The target is a GatB/YqeY domain-containing protein from Chloroflexota.

Target sequence: MSLKDQLQADLKTAMLSKQEQRRDVIRFTQAALKNAELAKQQKLVKERSHLWQTGQVDAEGNRIINEAELEKQRAEIDQLARLTDEEQLAVLTTEVKRRRETIADAENAGRSELLKQEQAELEILLDYLPKQLSREAVMAAAQKVVAEVGAKSPQDTGKVMSKLMPQLKGKADGKLISEVVKELLVG

Starting minibinder sequence: DNEAIRRIIKRFKEELQKVMRVLRELEEDDDGDDDDEERRDYRSIIKKLLPYIKRLYAILRQQ

Co-folded model of the target and the binder:
Amino acid sequence: MSLKDQLQADLKTAMLSKQEQRRDVIRFTQAALKNAELAKQQKLVKERSHLWQTGQVDAEGNRIINEAELEKQRAEIDQLARLTDEEQLAVLTTEVKRRRETIADAENAGRSELLKQEQAELEILLDYLPKQLSREAVMAAAQKVVAEVGAKSPQDTGKVMSKLMPQLKGKADGKLISEVVKELLVG
Amino acid sequence: DNEAIRRIIKRFKEELQKVMRVLRELEEDDDGDDDDEERRDYRSIIKKLLPYIKRLYAILRQQ
């Protein structure tokens, strides 16, 4: 069951149980998923627009387009713009990161009611992520990648991160991953 | 601290922009098939966020 399907089912439960905060968090997440889908669709339109645009104009200055090709491409783009399960998880991971940043900022600004609200929202979002890896598990995964790519110095950090990040996306905080890699390559 | 408050306001502004983009895209559709439960669900979801968006805007104006 996809994240999109899980959110829709849980929205119905939250509404029936009158869990207003959970309902609102689910609705924000659905809007974030839709926004990402729209952005993916716009990227596909840009990449493929040459297929239906002739580059010519009629006598009135209107662009002449191949309408049959446009209709064909629109159907294909609608299918291709759907988010994969990995892309849906990435959107959720971004929303989790933003809430962690707001929590830190709310603490620093002394905004205790905002802090409490953001912490409750974070907990709701974390229910949808894979179980988070411990620091020890992140260290073990990083050590494996370091050995695999032959990394030996801090200048190899990018090489390690580019291979390690896809494996750990959504399962660990990016700051934790970076700290672990830095410790392995700096000492 | 003032930098932390500015970052919070920026994050809420960005969230508002995302919601407004989604609402604009849904409104640019012609008369959609009202039998499409998924499309109707998205429109209802977005409209129910409007009071929340107004509260976020009020927070921004109270700074």
């Amino acid at each position: 069951m996809s994240l999109k399907d899980q959110l829709q089912a849980d929205l119905k439960t939250a509404m029936l149980s009158k869990q207003e905060q959970r309902r609102d968090v689910i609705r924000f997440t659905q809007a974030a998923l839709k926004n990402a889908e729209l952005a993916k669709q716009q990227k596909l339109v840009k990449e493929r627009s040459h297929l239906w645009q002739t580059g010519q104009v009629d006598a009135e200055g209107n662009r002449i387009i191949n309408e049959a090709e446009l209709e064909k491409q629109r159907a294909e783009i609608d299918q291709l713009a759907r988010l994969t399960d990995e892309e849906q998880l990435a959107v959720l991971t971004t929303e989790v990161k933003r809430r962690r940043e707001t929590i830190a900022d709310a603490e620093n600004a002394g905004r205790s009611e905002l802090l409490k609200q953001e912490q409750a929202e974070l907990e709701i979002l974390l229910d949808y992520l894979p179980k988070q890896l411990s620091r020890e598990a992140v260290m073990a995964a990083a050590q494996k990648v370091v050995a695999e790519v032959g990394a030996k110095s801090p200048q190899d950090t990018g090489k390690v991160m580019s291979k390690l990040m896809p494996q750990l996306k959504g399962k660990a905080d990016g700051k934790l991953i970076s700290e672990v890699v830095k410790e392995l390559l700096v000492g | 601290d003032n930098e932390a408050i500015r970052r919070i306001i920026k994050r809420f502004k960005e969230e508002l922009q995302k919601v407004m983009r989604v609402l604009r895209e849904l409104e640019e559709d012609d008369d959609g098939d009202d039998d499409d439960e998924e499309r109707r669900d998205y429109r209802s979801i977005i409209k129910k966020l409007l009071p929340y968006i107004k509260r976020l805007y009020a927070i921004l104006r109270q700074q």

Nothing here was measured: every structure and every effect on binding is a model's prediction.

## Position 5

In the binder's first helix, Ile5 rests against the target's Ala109. Does p.Ile5Asp make this a better binder?

No, it is predicted to be about the same. Asp5 forms a salt bridge with Arg111 in a target loop, perhaps making up for the hydrophobic contact it gives up. The starting design remains the baseline, the design to beat.

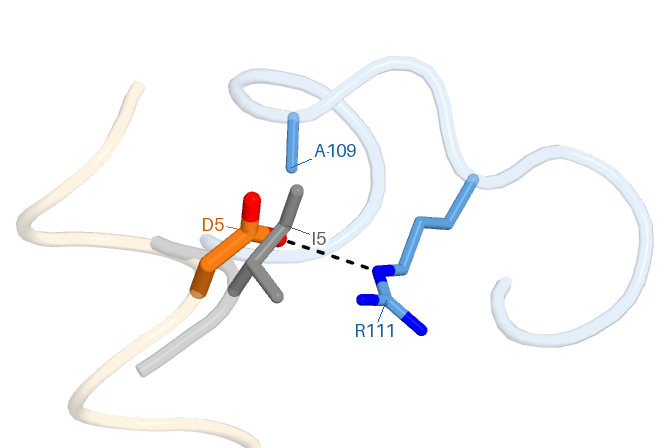
The change p.Ile5Asp beside the target's Ala109 and Arg111, with the old side chain gray, the new one orange and target residues blue. The close-ups each come from a single predicted structure, whose polar contacts are dashed; only those that persist from model to model count as bonds in the text.

## Positions 11, 49 and 52

The binder's Arg11 lies against the target's Arg99, hydrogen-bonds to Thr102 and forms a salt bridge with Glu118. In the second helix, Leu49 and Tyr52 both touch the target's Phe28. Would you expect p.Arg11Glu, p.Leu49Asn and p.Tyr52Phe together to improve, impair or maintain binding?

They likely impair it severely, and no reliable bound structure emerges. Glu11 could repel the target's Glu118, and Asn49 is a polar replacement beside an aromatic ring, but we cannot separate their effects.

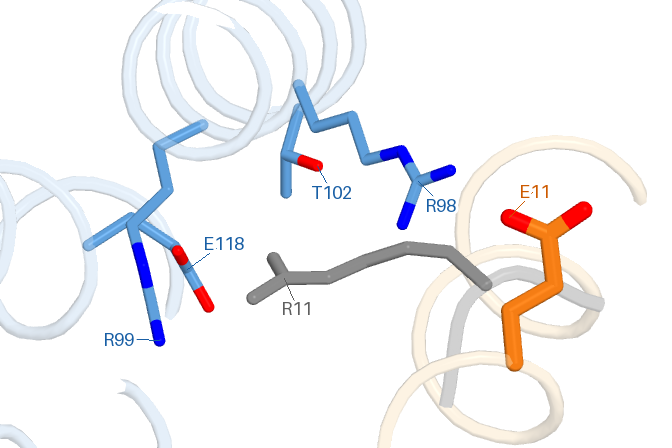
The change p.Arg11Glu with the target's Arg98, Arg99, Thr102 and Glu118.

## Positions 8, 15 and 63

The binder's Ile8 nestles against the target's Asp105, Ala106 and Leu114. Its Glu15 pairs with the target's Arg99 while lying near Glu95, and its terminal Gln63 grazes Arg111. Is binding preserved, improved or reduced following p.Ile8Ala, p.Glu15Lys and p.Gln63Leu?

Predicted binding is greatly reduced, and the binder's placement becomes uncertain. Alanine may leave a gap where isoleucine fits, and lysine would turn attraction to the target's Arg99 into repulsion. Either could contribute.

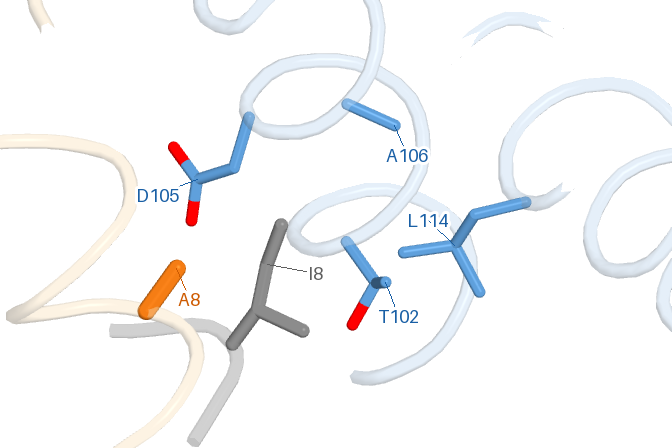
The change p.Ile8Ala, laid onto the baseline's pose, with the target's Thr102, Asp105, Ala106 and Leu114.

## Positions 4, 7 and 48

The binder's Ala4 and Arg7 both touch the target's Asp105, the arginine through a salt bridge. Its Lys48 lies against the target's similarly charged Arg27. Does a design with p.Ala4Ser, p.Arg7Lys and p.Lys48Asp bind more tightly than the baseline?

No, less tightly, by prediction. This may surprise you, since the first two changes are mild and the third removes a possible repulsion. With no dependable model of the complex, the contacts offer no explanation.

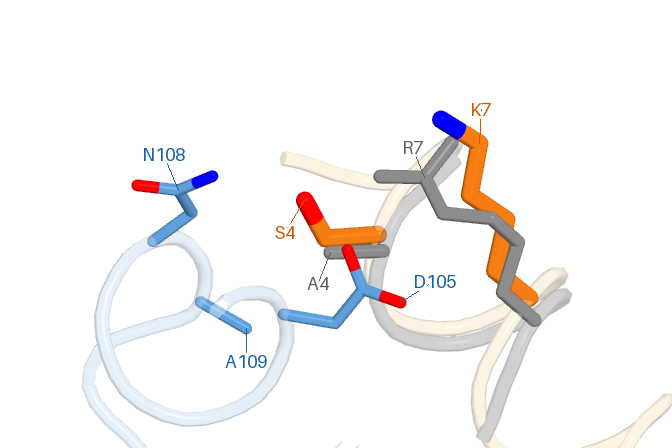
The changes p.Ala4Ser and p.Arg7Lys with the target's Asp105, Asn108 and Ala109.

## Positions 11, 18 and 45

Return to the binder's Arg11, with its bonds to the target's Thr102 and Glu118. Further along, Lys18 touches the target's Asn35 and pairs with Glu95, close to Arg98, while the binder's Ile45 leans on the target's Arg27. Can you tell whether p.Arg11Ala, p.Lys18Asp and p.Ile45Val gain or lose affinity?

The design loses a great deal of predicted affinity and has no convincing docked position. Removing salt bridges to the target's Glu118 and Glu95 at once is a plausible cause, though no change is tested alone.

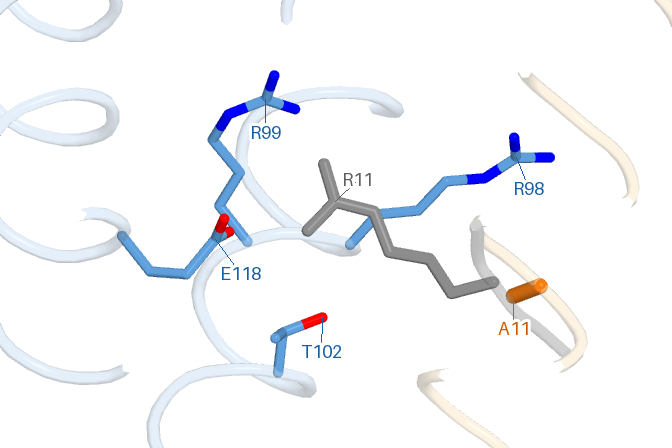
The change p.Arg11Ala, laid onto the baseline's pose, with the target's Arg98, Arg99, Thr102 and Glu118.

## Position 52

In the second helix, the binder's Tyr52 touches the target's Phe28, one aromatic residue against another. Does p.Tyr52Ile make a better binder?

No, the prediction is essentially no different. Ile52 makes no lasting contact with the target, which suggests that the tyrosine contributes little in this pose. We keep the baseline.

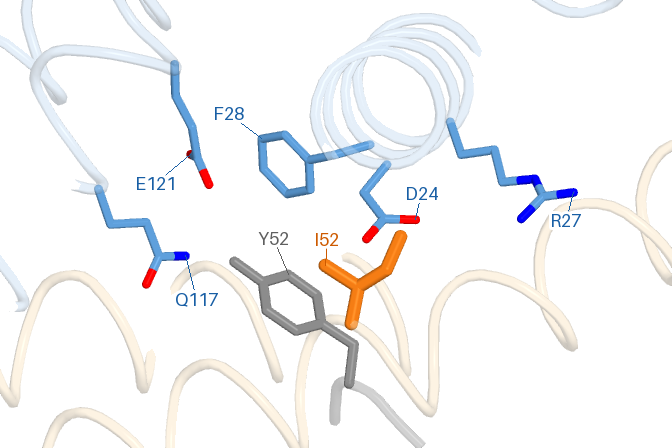
The change p.Tyr52Ile with the target's Asp24, Arg27, Phe28, Gln117 and Glu121.

## Positions 1, 7 and 11

The binder's Asp1 only brushes the target's Asn108 and Ala109, whereas its Arg7 and Arg11 form salt bridges with the target's Asp105 and Glu118. What is your estimate for p.Asp1Glu, p.Arg7Ala and p.Arg11Phe: binding improved, impaired or maintained?

Likely much impaired, with no trustworthy bound arrangement. Neither alanine nor phenylalanine can pair with a carboxylate. Glutamate, alanine and phenylalanine at position 11 all accompany large losses, which points to the arginine's importance, although other changes always come along.

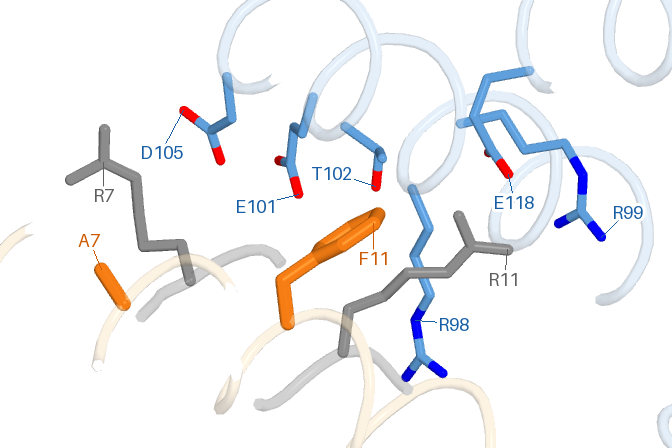
The changes p.Arg11Phe and p.Arg7Ala, laid onto the baseline's pose, with the target's Arg98, Arg99, Glu101, Thr102, Asp105 and Glu118.

## Position 22

Later in the first helix, the binder's Val22 sits against the target's Lys34 and Asn35. Following p.Val22Arg, is binding preserved, improved or reduced?

Improved, the model predicts. Arg22 lies along the target's Ala31 and Lys34, despite sharing the lysine's charge, and the binder shifts. Its Lys18 gains a backbone hydrogen bond with the target's Asn35, and its Glu38 and Asp41 meet Arg27 and Arg23 respectively, while Tyr52 leaves the target's Phe28. The benefit may come from this reseating as much as from the arginine itself. This design becomes the baseline.

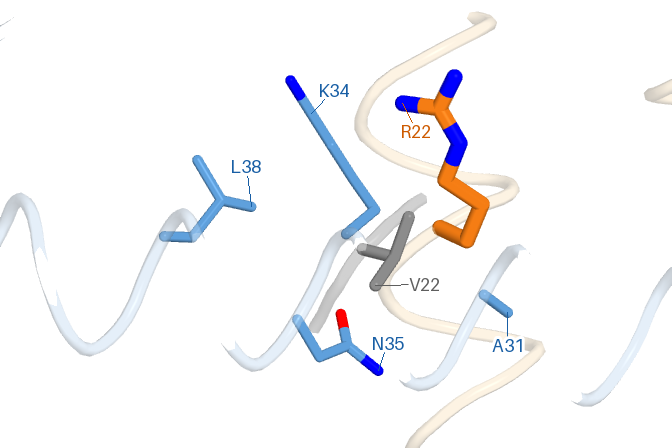
The change p.Val22Arg with the target's Ala31, Lys34, Asn35 and Leu38.

## Position 41

In the second helix, the binder's Asp41 now forms salt bridges with the target's Arg23 and Arg27. Does the p.Asp41Arg design bind more tightly than the baseline?

No, it is expected to bind far less tightly, and the model cannot place it with confidence. This single change puts a positive charge against positive partners, so repulsion probably replaces attraction.

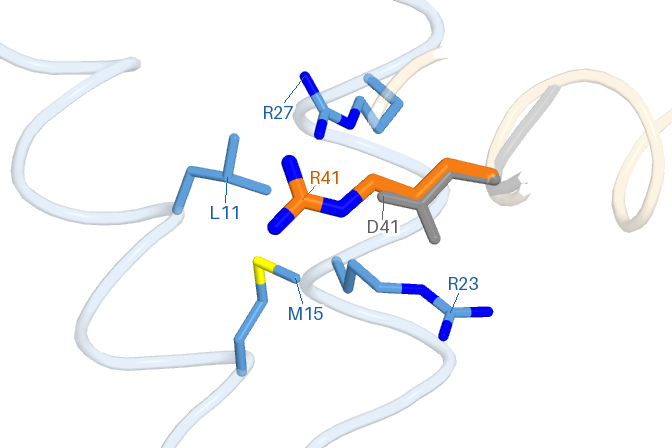
The change p.Asp41Arg, laid onto the baseline's pose, with the target's Leu11, Met15, Arg23 and Arg27.

## Position 45

One helical turn on, the binder's Ile45 rests against the target's Asp24. Would you say p.Ile45Trp gains or loses affinity?

It loses heavily in predicted affinity, leaving no reliable pose. A bulky indole may simply not fit here, and could push the neighboring Asp41 away from its partners on the target.

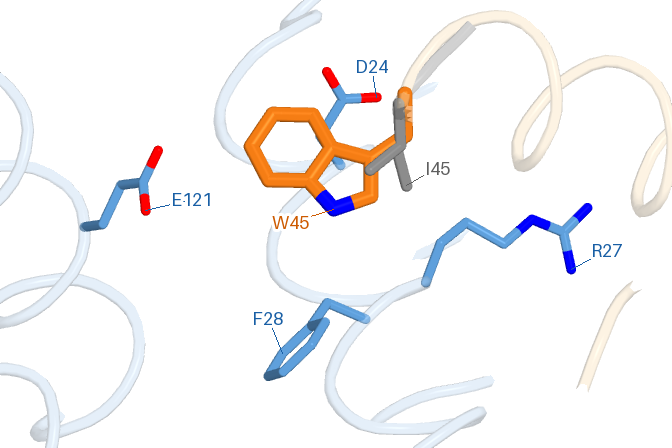
The change p.Ile45Trp, laid onto the baseline's pose, with the target's Asp24, Arg27, Phe28 and Glu121.

## Position 15

Midway along the first helix, the binder's Glu15 touches the target's Phe28 and forms a salt bridge with Arg99. Does p.Glu15Gln make a better binder?

Yes, it is predicted to. Gln15 keeps the contact with Phe28 but gives up the salt bridge, and the binder's Ile8 gains contact with the target's Ala106. A neutral side chain of the same size may be easier to bury beside an aromatic ring. We carry Gln15 into the baseline.

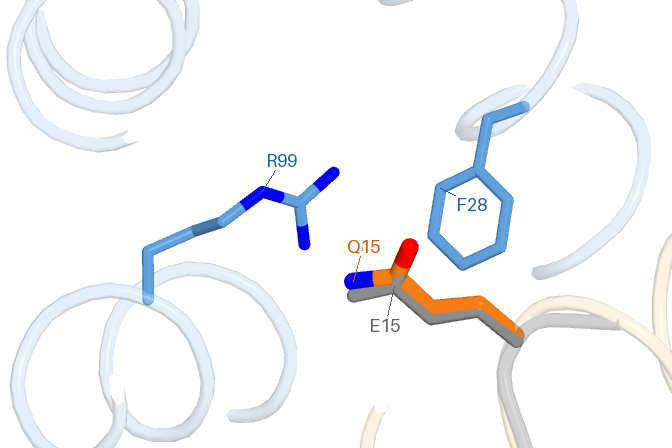
The change p.Glu15Gln with the target's Phe28 and Arg99.

## Positions 7, 15 and 21

The binder's Arg7 pairs with the target's Asp105, its Gln15 touches Phe28, and its Arg21 skims Asn35, Leu38 and Gln42. Should p.Arg7Gln, p.Gln15Asn and p.Arg21Glu improve, impair or maintain binding?

They likely impair it greatly. The binder moves, Gln7 and Glu21 find no steady partners, and Asn15 merely grazes the target's Arg98. The lost salt bridge may matter, and asparagine may be too short to reach Phe28, but these effects are entangled.

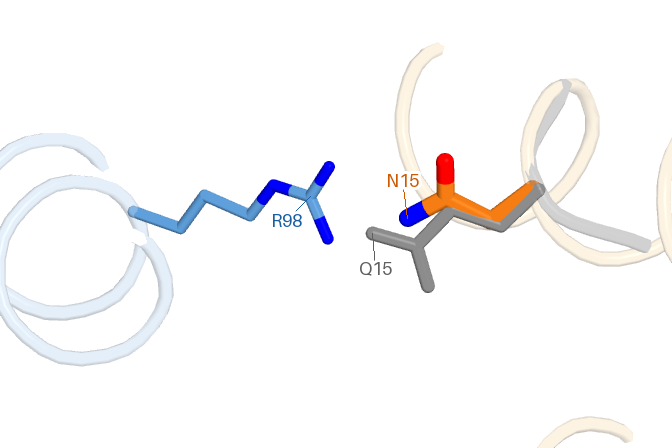
The change p.Gln15Asn near the target's Arg98, with the previous binder laid onto the new pose.

## Positions 1, 14 and 18

The binder's Asp1 brushes the target's Asn108 and Ala109, and its Glu14 pairs with Arg98. Its Lys18 touches the target's Phe28, has a backbone hydrogen bond with Asn35 and pairs with Glu95. Is binding preserved, improved or reduced following p.Asp1Ser, p.Glu14Tyr and p.Lys18Val?

Predicted binding is improved. Ser1 stays peripheral. Tyr14 lies against the target's Phe28, Glu95 and Arg98, hydrogen-bonding to Glu95, while Val18 meets Phe28 and Ala31. The binder's Arg11 leaves the target's Glu101 for Arg99 and Glu118, and its Ile8 loses touch with Thr102 and Ala106.

Better nonpolar cover for Phe28 may outweigh the lost salt bridges, though no one change can take the credit. All three enter the baseline.

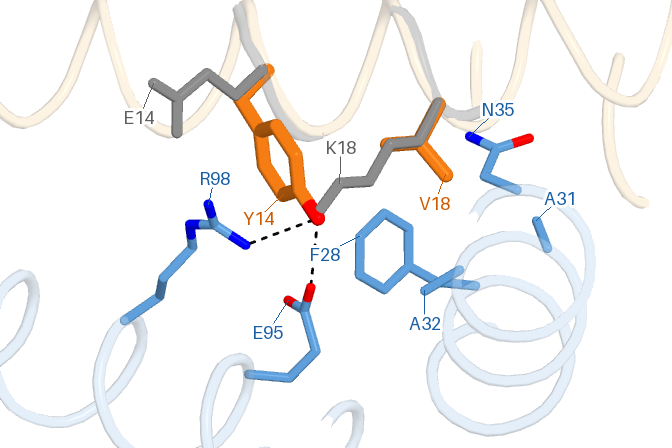
The changes p.Lys18Val and p.Glu14Tyr with the target's Phe28, Ala31, Ala32, Asn35, Glu95 and Arg98.

## Position 38

In the second helix, the binder's Glu38 lies against the target's Arg27. Does the p.Glu38Asp design bind more tightly than the baseline?

No, about as tightly, according to the model. Asp38 keeps the contact and adds a salt bridge, perhaps of little value because the binder's Asp41 already pairs with that arginine. Glu38 stays.

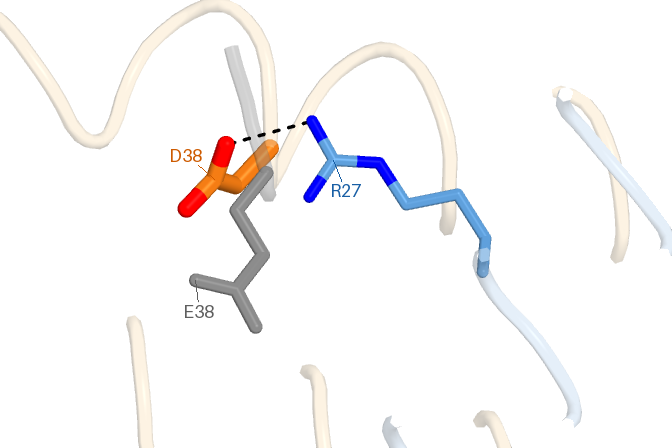
The change p.Glu38Asp with the target's Arg27.

## Position 37

Next door, the binder's Glu37 touches the target's Met15. Can you say whether p.Glu37Met loses or gains affinity?

Neither gain nor loss is predicted. Met37 touches the same residue, and the closer hydrophobic match brings no clear benefit, possibly because the spot stays exposed to water. The baseline stands.

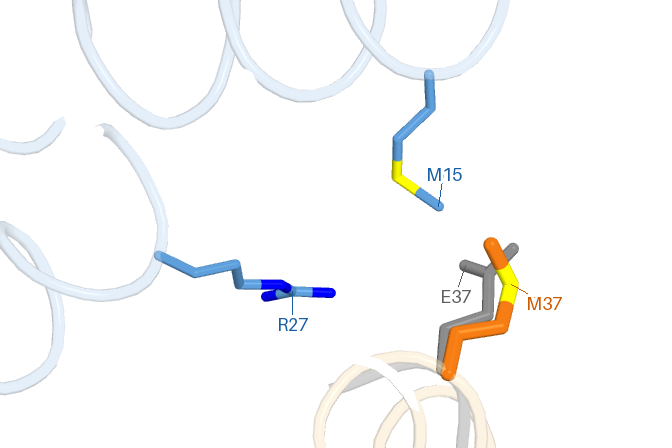
The change p.Glu37Met with the target's Met15 and Arg27.

## Position 38 again

Consider once more the binder's Glu38, resting on the target's Arg27. Does p.Glu38Met make a better binder?

No, predicted binding is much the same. Met38 still touches Arg27, and the binder's Arg22 no longer brings its charge close to the target's Lys34. Since glutamate, aspartate and methionine perform alike, charge seems unimportant here, and we retain Glu38.

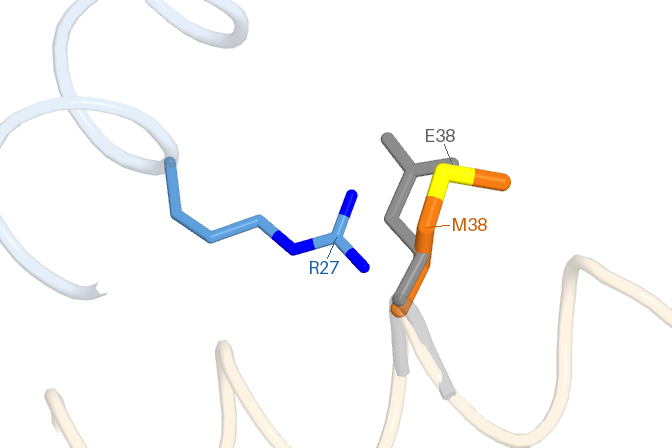
The change p.Glu38Met with the target's Arg27.

## Position 14

The binder's Tyr14 touches the target's Phe28, Glu95 and Arg98, and hydrogen-bonds to Glu95. Do you expect p.Tyr14His to improve, impair or maintain binding?

It likely maintains it. His14 loses Phe28 but hydrogen-bonds to both Glu95 and Arg98. Meanwhile the binder's Arg11 trades the target's Arg99 and Glu118 for Glu101, and its Ile8 regains Thr102. These exchanges appear to balance, so Tyr14 stays.

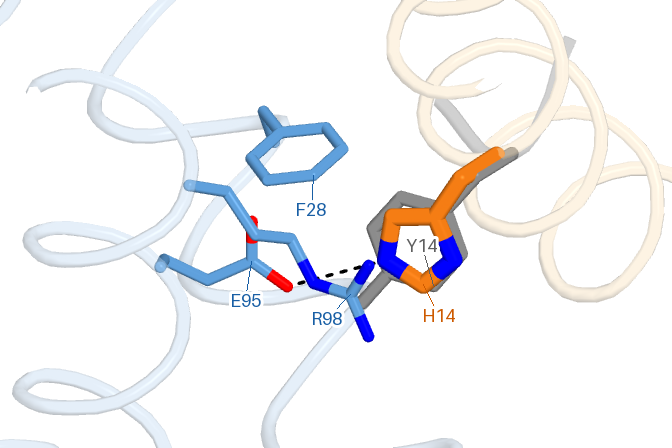
The change p.Tyr14His with the target's Phe28, Glu95 and Arg98.

## What does this target want?

The best design carries p.Asp1Ser, p.Glu14Tyr, p.Glu15Gln, p.Lys18Val and p.Val22Arg. It is predicted to bind far better than the starting design, with a confidently modelled interface.

Final sequence: SNEAIRRIIKRFKYQLQVVMRRLRELEEDDDGDDDDEERRDYRSIIKKLLPYIKRLYAILRQQ

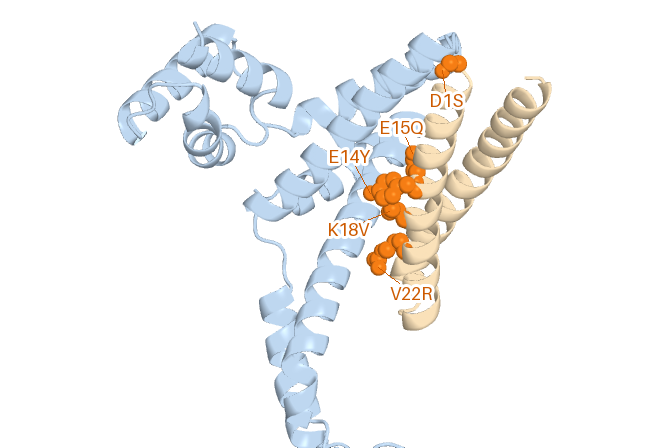
The final complex, with the target pale blue, the binder pale orange and side chains that differ from the start as orange spheres.

The predictions favor uncharged side chains around the target's Phe28: on the binder, a hydrogen-bonding ring such as tyrosine or histidine at 14, glutamine at 15, and valines at 18 and 19. They also favor Arg22 along the target's Ala31 and Lys34.

Earlier in that helix, they support keeping Arg7 for the target's Asp105, Arg11 for Thr102 and Glu118, and hydrophobic Ile8 and Phe12 against Leu114. This advice is less certain, since 7, 8 and 11 change only in combinations and 12 is untested.

On the second helix, they favor acidic Asp41 facing the target's Arg23 and Arg27, and a moderately sized residue such as isoleucine at 45. Binder positions 5, 37, 38 and 52 tolerate the single changes tried, although Tyr52 is tested only in the starting pose and ends up against the target's Leu114 and Gln117. The predictions argue against a positive charge at 41, a bulky ring at 45, and assuming that an extra salt bridge means tighter binding.